Designing a minibinder against the chemoreceptor deamidase CheD

The target is a probable chemoreceptor glutamine deamidase, CheD, from Burkholderiales. The site spans several strands and their neighbouring loops, where hydrophobic side chains lie among arginines.

Target sequence: MPYSHAAQAGPCELLLQPGDYFVGGGGCRVRTLLGSCVSIVLWDPLRRIGAMSHFLLARRPAGCRQPSARYADDALALMATRLGALGVDLRRCEARIFGGADMFGRPPRAGLPRIGLENGECARQLLSERGIAVHGEHLFGSAYRVIVFEPGSGAVWLRHGGAGLVH

The starting binder has 82 residues, forming three helices and a C-terminal tail: EKLDEDKVDELLDAFGKMQGYGAIQIYLKQFDDKKEAKKIRKEFIKEEKELYKEVKKKFTKKQIKKVVRLMGINYKDFIKLN

This is the structural model for those sequences.
């Protein structure tokens, strides 16, 4: 049976939730809200195809064998597989990384990670390991981000919070 | 139902924090000390509930849905990155 929502015609307007990812081309506008989570945006300028993730944690826990796009390494691998199936060479992609904020503003507790920092650093490492060039970053700090990605043009739009709070 | 920029900013800030509570809950499933993990989980659940109550006091369900639905549509408050 075909995917029931895939039959909907019209412009592709997508809101990525934590653990989602997108792969696709023109006619789509993909947006997400990021606190400590991180988005890796990949764009192939030749084919005008892109991918966008919204992962929560850097790596799957030990003992968890099921891949999930909620983890940075799995999300990138899933996007890479889908892009490869479309003929995209990831080494020609333009990458951007967003998010990784510390939204709580208190000292880390013993045993708890700095989730935002780990996510952003892991994204950098994963992209470097695959030889994918990072064309831009907007990482860390203490405020939310909303990003919008247009795969057809490669454009990325950013709203970074806290501007009104500084006043 | 009109929200000024400061109110939109406040609501998006709260959404970002709620996202962080979710990530912590997932991380705690792998914590070695199960009793300590349960204690920490209770503290963050309490914090999340307090944040949700504050949001419900300040914003109607309609306002919350509008911000979620329209997130990213008004590009005048965004910066284009190449």

All structures and outcomes below are computed, and none has been confirmed by experiment. Each design is compared with its parent, the best design up to that point.

1. G20->A + I26->L + F78->L produces tighter predicted binding, and this design becomes the parent. In binder helix 1, the new methyl of A20 rests on target M103 and F104, while L26 extends from target L57 to L56, R70 and Y71. In the tail, L78 gives up target V146 but keeps its other strand contacts. Fuller packing along helix 1 is a plausible cause, although no edit is isolated.

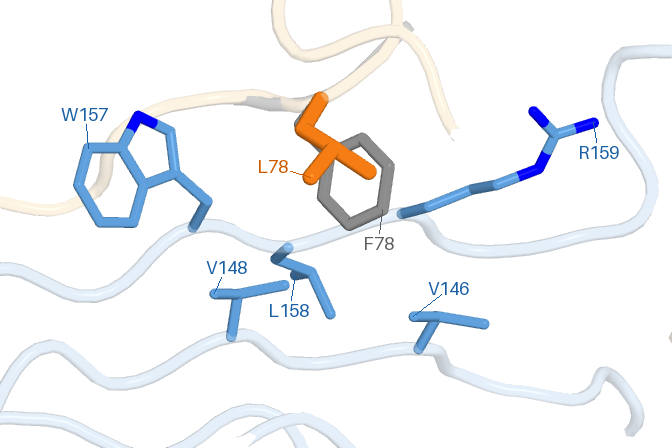
F78->L, with the old side chain in gray, the new in orange, and target V146, V148, W157, L158 and R159 in blue. Only one of the repeated predictions is pictured each time, with dashes for its possible hydrogen bonds; some don't hold up in repeat predictions, and the text doesn't count them.

2. Once D6->Q + I40->L + N82->Q is in the sequence, affinity is expected to be unchanged, so the parent stays. Binder position 6 has no steady contact either way, and position 40 in helix 2 still meets target R109. The terminal Q82 exchanges hydrogen bonds to the backbone of target G154 and V156 for one to R96.

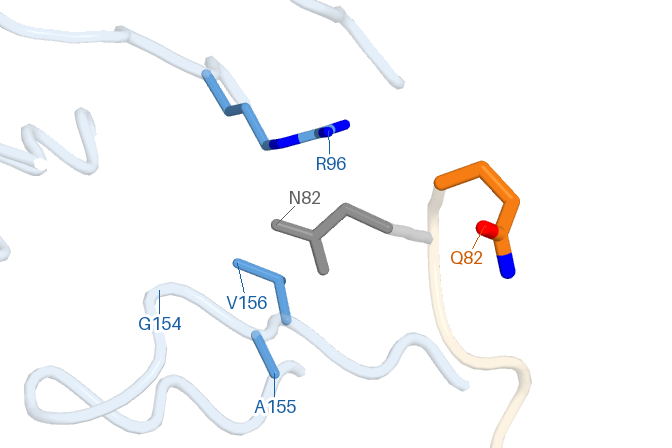
N82->Q beside target R96, G154, A155 and V156.

3. Should G16->T + K17->V + N82->L be made, recognition is predicted to continue unaltered, and the edits are dropped. In helix 1, T16 nestles against target L33 to G35, M103 and Y144, a patch glycine scarcely reached, and V17 keeps target M103 but leaves F104. Binder L82 loses the asparagine's hydrogen bonds, which may offset the added packing.

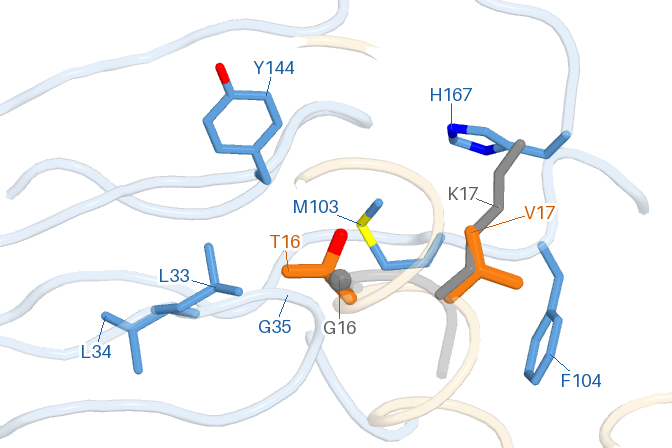
G16->T + K17->V near target L33, G35, M103, F104 and Y144.

4. Carrying L3->F + F15->Y + Q19->D, the binder is modelled to bind like the parent, which is retained. Binder F3 makes no steady contact, and Y15 still lies on target L33. In helix 1, D19 trades glutamine's contacts with target P18 and L33 for a wider hydrogen-bond network involving H54 and the G35 to C37 backbone. The cost of burying a charge may cancel that gain.

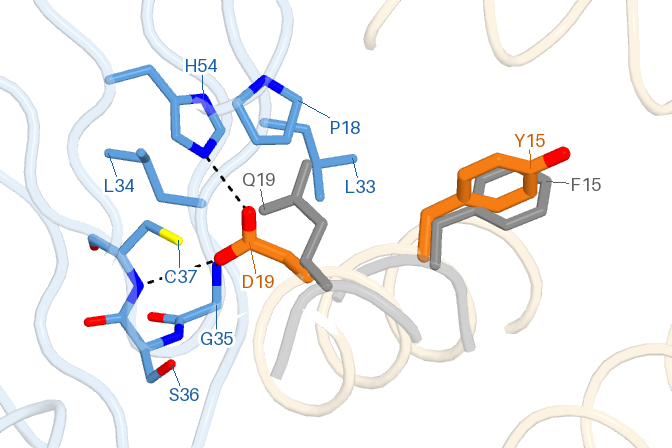
Q19->D + F15->Y with target P18, L33 to C37 and H54.

5. In the A23->T + L28->Y + E36->D variant, computed recognition equals that of the parent, which stays. Along helix 1, T23 adds target L57, and Y28 settles on target L112 and P113. However, the shorter D36 in helix 2 loses a salt bridge to target R109, and binder L26 sheds much of its packing, so gains and losses may balance.

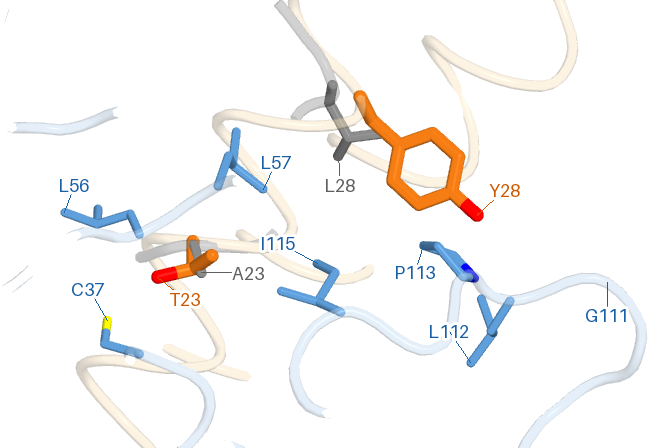
A23->T + L28->Y among target L56, L57, L112, P113 and I115.

6. K17->T + F44->L + I79->D leaves predicted binding unaltered and is not kept. Binder T17 releases target M103, and L44 in helix 2 no longer reaches target R109 or L112. In the tail, D79 preserves the main-chain hydrogen bond to target L158, an interaction that needs no particular side chain.

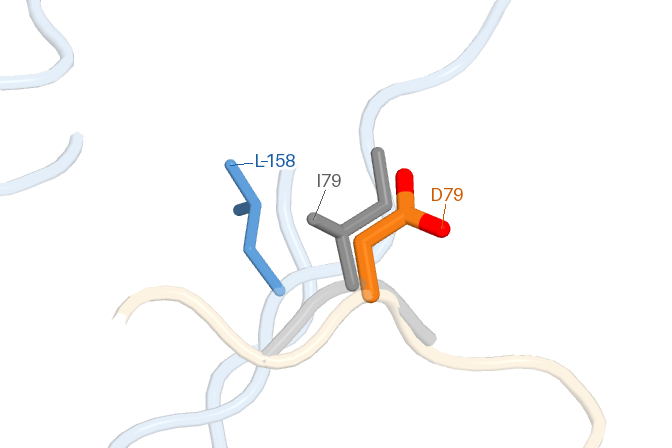
I79->D next to target L158.

7. With E5->N + E10->W + Q19->L in the sequence, modelled affinity is unchanged, and the parent stands. Binder N5 replaces the salt bridge to target R159 with a hydrogen bond, and W10 finds no steady partner. Binder L19 lies against target P18 and L33 without glutamine's hydrogen bonds, suggesting that those bonds contribute little net benefit.

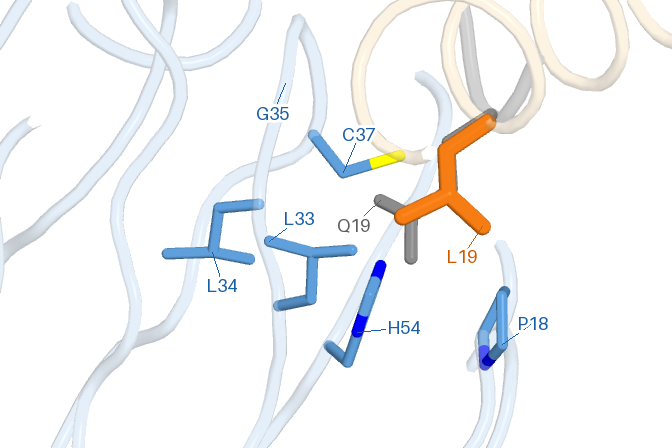
Q19->L near target P18, L33, G35 and H54.

8. If D6->Y + L26->F + I79->A is introduced, recognition is expected to hold steady, and the parent is kept. Binder Y6 stays out of the interface, while F26 covers the same target residues as leucine, so this patch appears to accept a ring as readily as a branched chain. Binder A79 retains the main-chain bond to target L158.

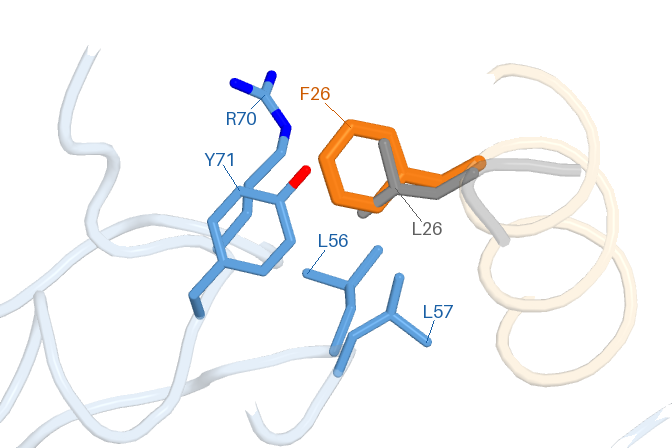
L26->F against target L56, L57, R70 and Y71.

9. Carrying D13->E + Y27->K + L78->F, the binder is predicted to match the parent and does not replace it. Binder E13 still contacts target Y144. In helix 1, K27 keeps target L57 and P113 and swaps L112 for I115, presumably using its aliphatic stem. Restoring binder F78 recovers target V146 without evident benefit.

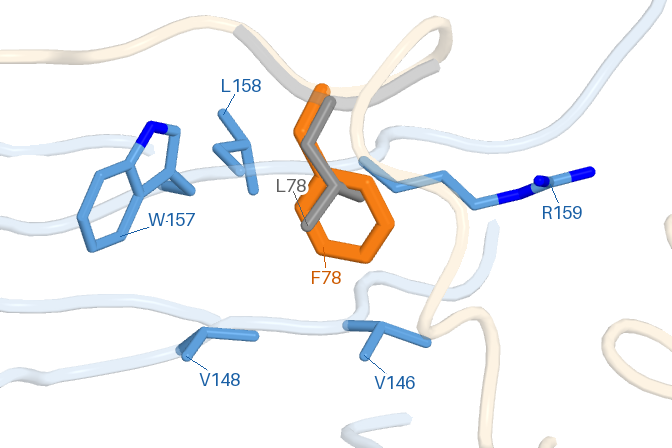
L78->F beside target V146, V148 and W157 to R159.

10. In the L12->Y + Q19->D + D77->L variant, predicted recognition is improved, making it the new parent. Binder Y12 places a ring on the surface leucine occupied, target L33, Y144, V146 and R159. Binder D19 again bonds to target H54 and the G35 to C37 backbone, whose amides suit a carboxylate. In the tail, L77 lies along target R159, which aspartate only grazed. Since Q19->D brought no net gain in design 4, the benefit may depend on the other edits or on the combination.

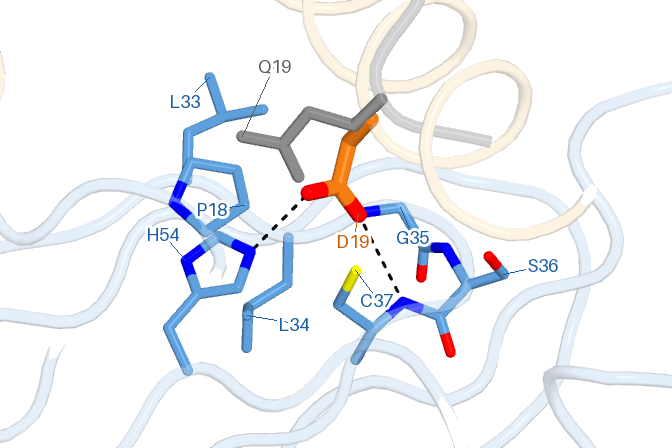
Q19->D with target L33 to C37 and H54.

11. What E5->Y + Y12->F + Y27->F produces is weaker predicted binding, so the parent stays. Binder Y5 only brushes target R159, where glutamate formed a salt bridge. Binder F12 and F27 keep their packing partners but lack hydroxyls. Asparagine was tolerated at position 5 in design 7, so the salt bridge alone is an unlikely explanation. Losing all polar contact there, or losing a hydroxyl, may matter more.

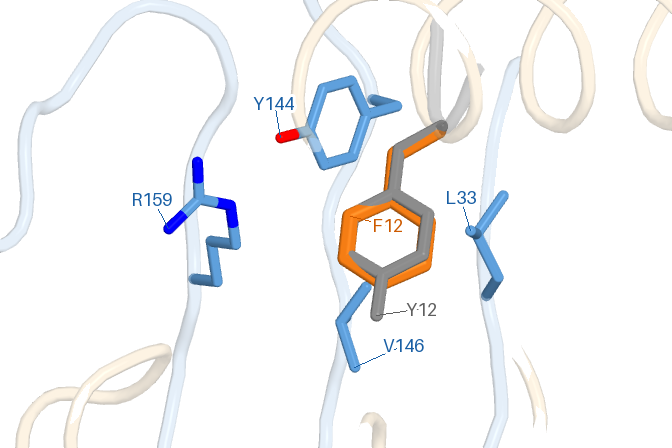
Y12->F against target L33, Y144, V146 and R159.

12. Once Y27->K + F44->Y + M71->I is in place, computed affinity is unchanged, and the edits are set aside. Binder K27 keeps tyrosine's partners and adds target I115, while Y44 gains a hydrogen bond to the backbone of target R109. Just after helix 3, I71 retains methionine's contacts and adds target L15. These additions bring no evident advantage.

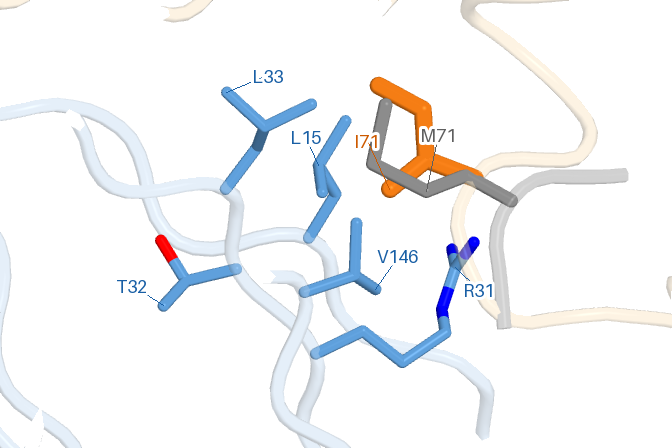
M71->I among target L15, R31, L33 and V146.

13. Should A20->L + Y21->M + Y75->D be made, modelled recognition stays level, and the parent remains. In helix 1, L20 adds target S36 to M103 and F104, and M21 takes over the contact with target F104, suggesting that this greasy loop accepts varied shapes. In the tail, D75 exchanges target R29 and W157 for a salt bridge with R159.

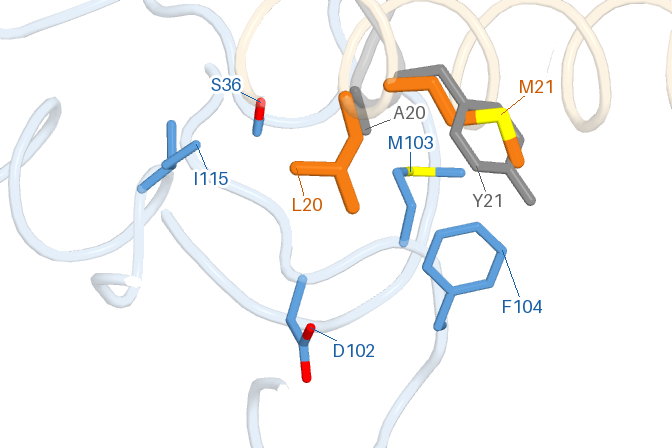
A20->L + Y21->M near target S36, M103 and F104.

14. Carrying G16->W + M71->Y + G72->F, the binder is predicted to bind worse than the parent and is discarded. Binder W16 spreads over target A101 to M103 and S142 to Y144, while nearby binder D19 loses part of its hold on target L34 to S36. Binder Y71 loses methionine's packing and its backbone bond to target R31, and F72 finds no steady partner. The large rings may disturb a close fit.

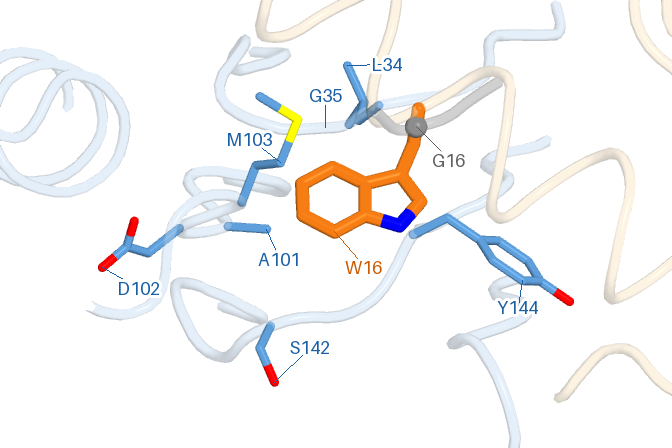
G16->W beside target L34, G35, M103, S142 and Y144.

15. In the K17->L + V68->Y + L78->Y variant, expected recognition equals that of the parent, which is retained. Binder L17 adds target F104, and Y68 in helix 3 now rests on target L15 and hydrogen-bonds to target Q17. Binder Y78 exchanges target V148 for V146. The contacts do not explain why the broader interface yields nothing.

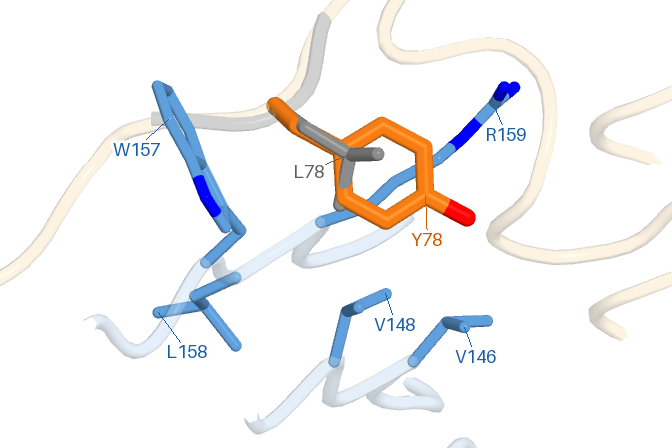
L78->Y with target V146, V148 and W157 to R159.

16. K17->E + L26->M + E43->H produces no change in modelled binding and is not carried forward. Binder position 17 still touches target M103 despite the charge reversal, and M26 fills the same patch as leucine. In helix 2, H43 gives up the salt bridge to target R109, suggesting that this pairing is dispensable.

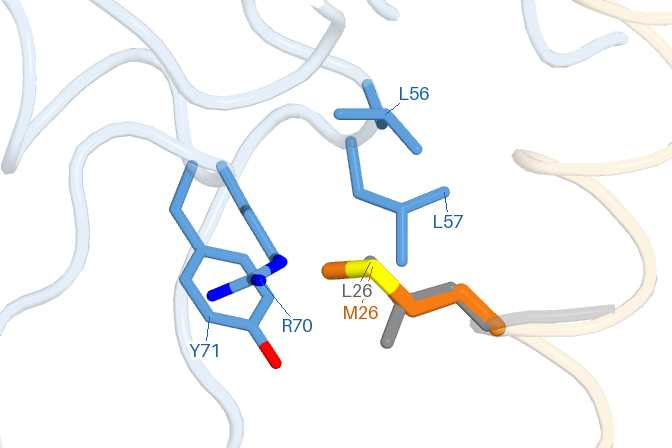
L26->M against target L56, L57, R70 and Y71.

17. Once F15->N + A23->F + L28->A is in the sequence, predicted affinity is far lower, and the parent stays. The variant cannot be placed reliably on the target, so its contacts are unknown. In the parent, these helix 1 positions meet target L33, the L56 and I115 pair, and L112, respectively. Phenylalanine may overfill a space that accepts alanine or threonine, while the other edits remove hydrophobic surface.

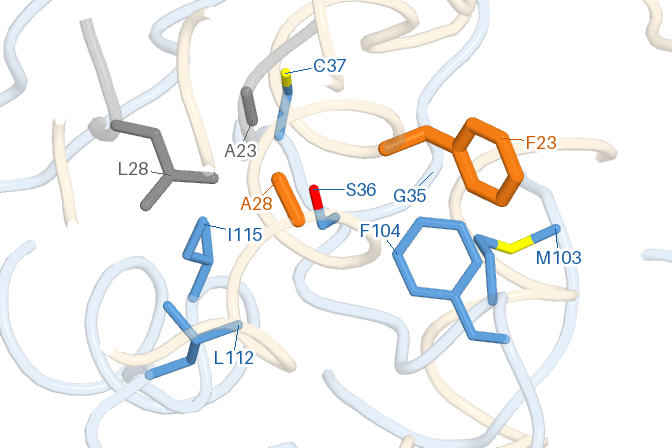
A23->F + L28->A laid onto the parent's pose, near target C37, F104, L112 and I115.

18. If D19->N + M71->E + N82->Q is made, recognition is predicted to remain about the same, and the parent is kept. Binder N19 replaces the aspartate network with a hydrogen bond to the backbone of target L33, binder E71 disengages, and Q82 shifts to target R96. The contacts do not explain why such losses are tolerated, but the result argues against D19 being essential.

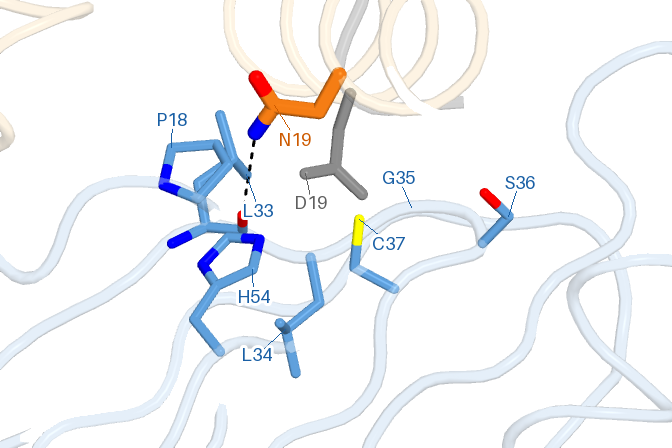
D19->N with target L33 to C37 and H54.

The best design overall is design 10, which is predicted to bind better than the start and has a confidently modelled interface. It carries L12->Y + Q19->D + G20->A + I26->L + D77->L + F78->L.

Final sequence: EKLDEDKVDELYDAFGKMDAYGAIQLYLKQFDDKKEAKKIRKEFIKEEKELYKEVKKKFTKKQIKKVVRLMGINYKLLIKLN

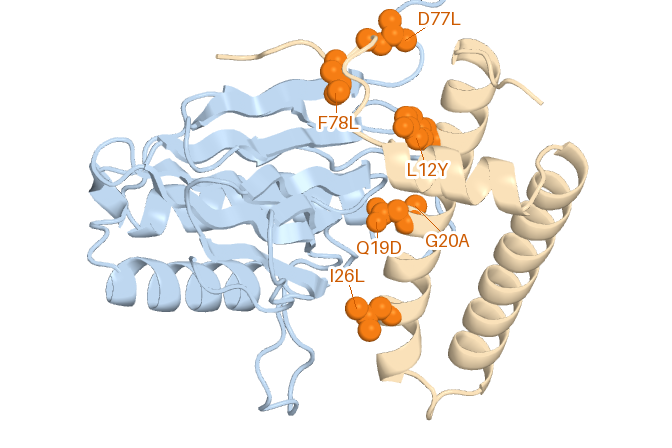
The whole final complex, with the target in pale blue, the binder in pale orange and the side chains that differ from the start as orange spheres.

The predictions favor a binder that lays a largely hydrophobic helix across the target's loops and runs its tail along the target strand from V156 to R159. On the helix, the favored set is tyrosine at 12 against target Y144 and R159, an aromatic at 15 on target L33, alanine or leucine at 20 on target M103 and F104, and a small residue at 23. Position 26 takes leucine, methionine or phenylalanine against target L56, L57, R70 and Y71. Aspartate at 19 makes the richest hydrogen-bond network, though other residues are tolerated.

In the tail, the predictions favor leucine at 77 and a leucine or aromatic at 78, with main-chain bonds from 79 and 81 to the target strand. Binder positions 6, 17, 79 and 82 accept varied side chains. The changes to avoid, each seen only in combination, are bulky rings at 16, 23, 71 and 72, loss of hydrophobic bulk at 15 and 28, and removal of the polar contact at 5 together with the hydroxyls at 12 and 27.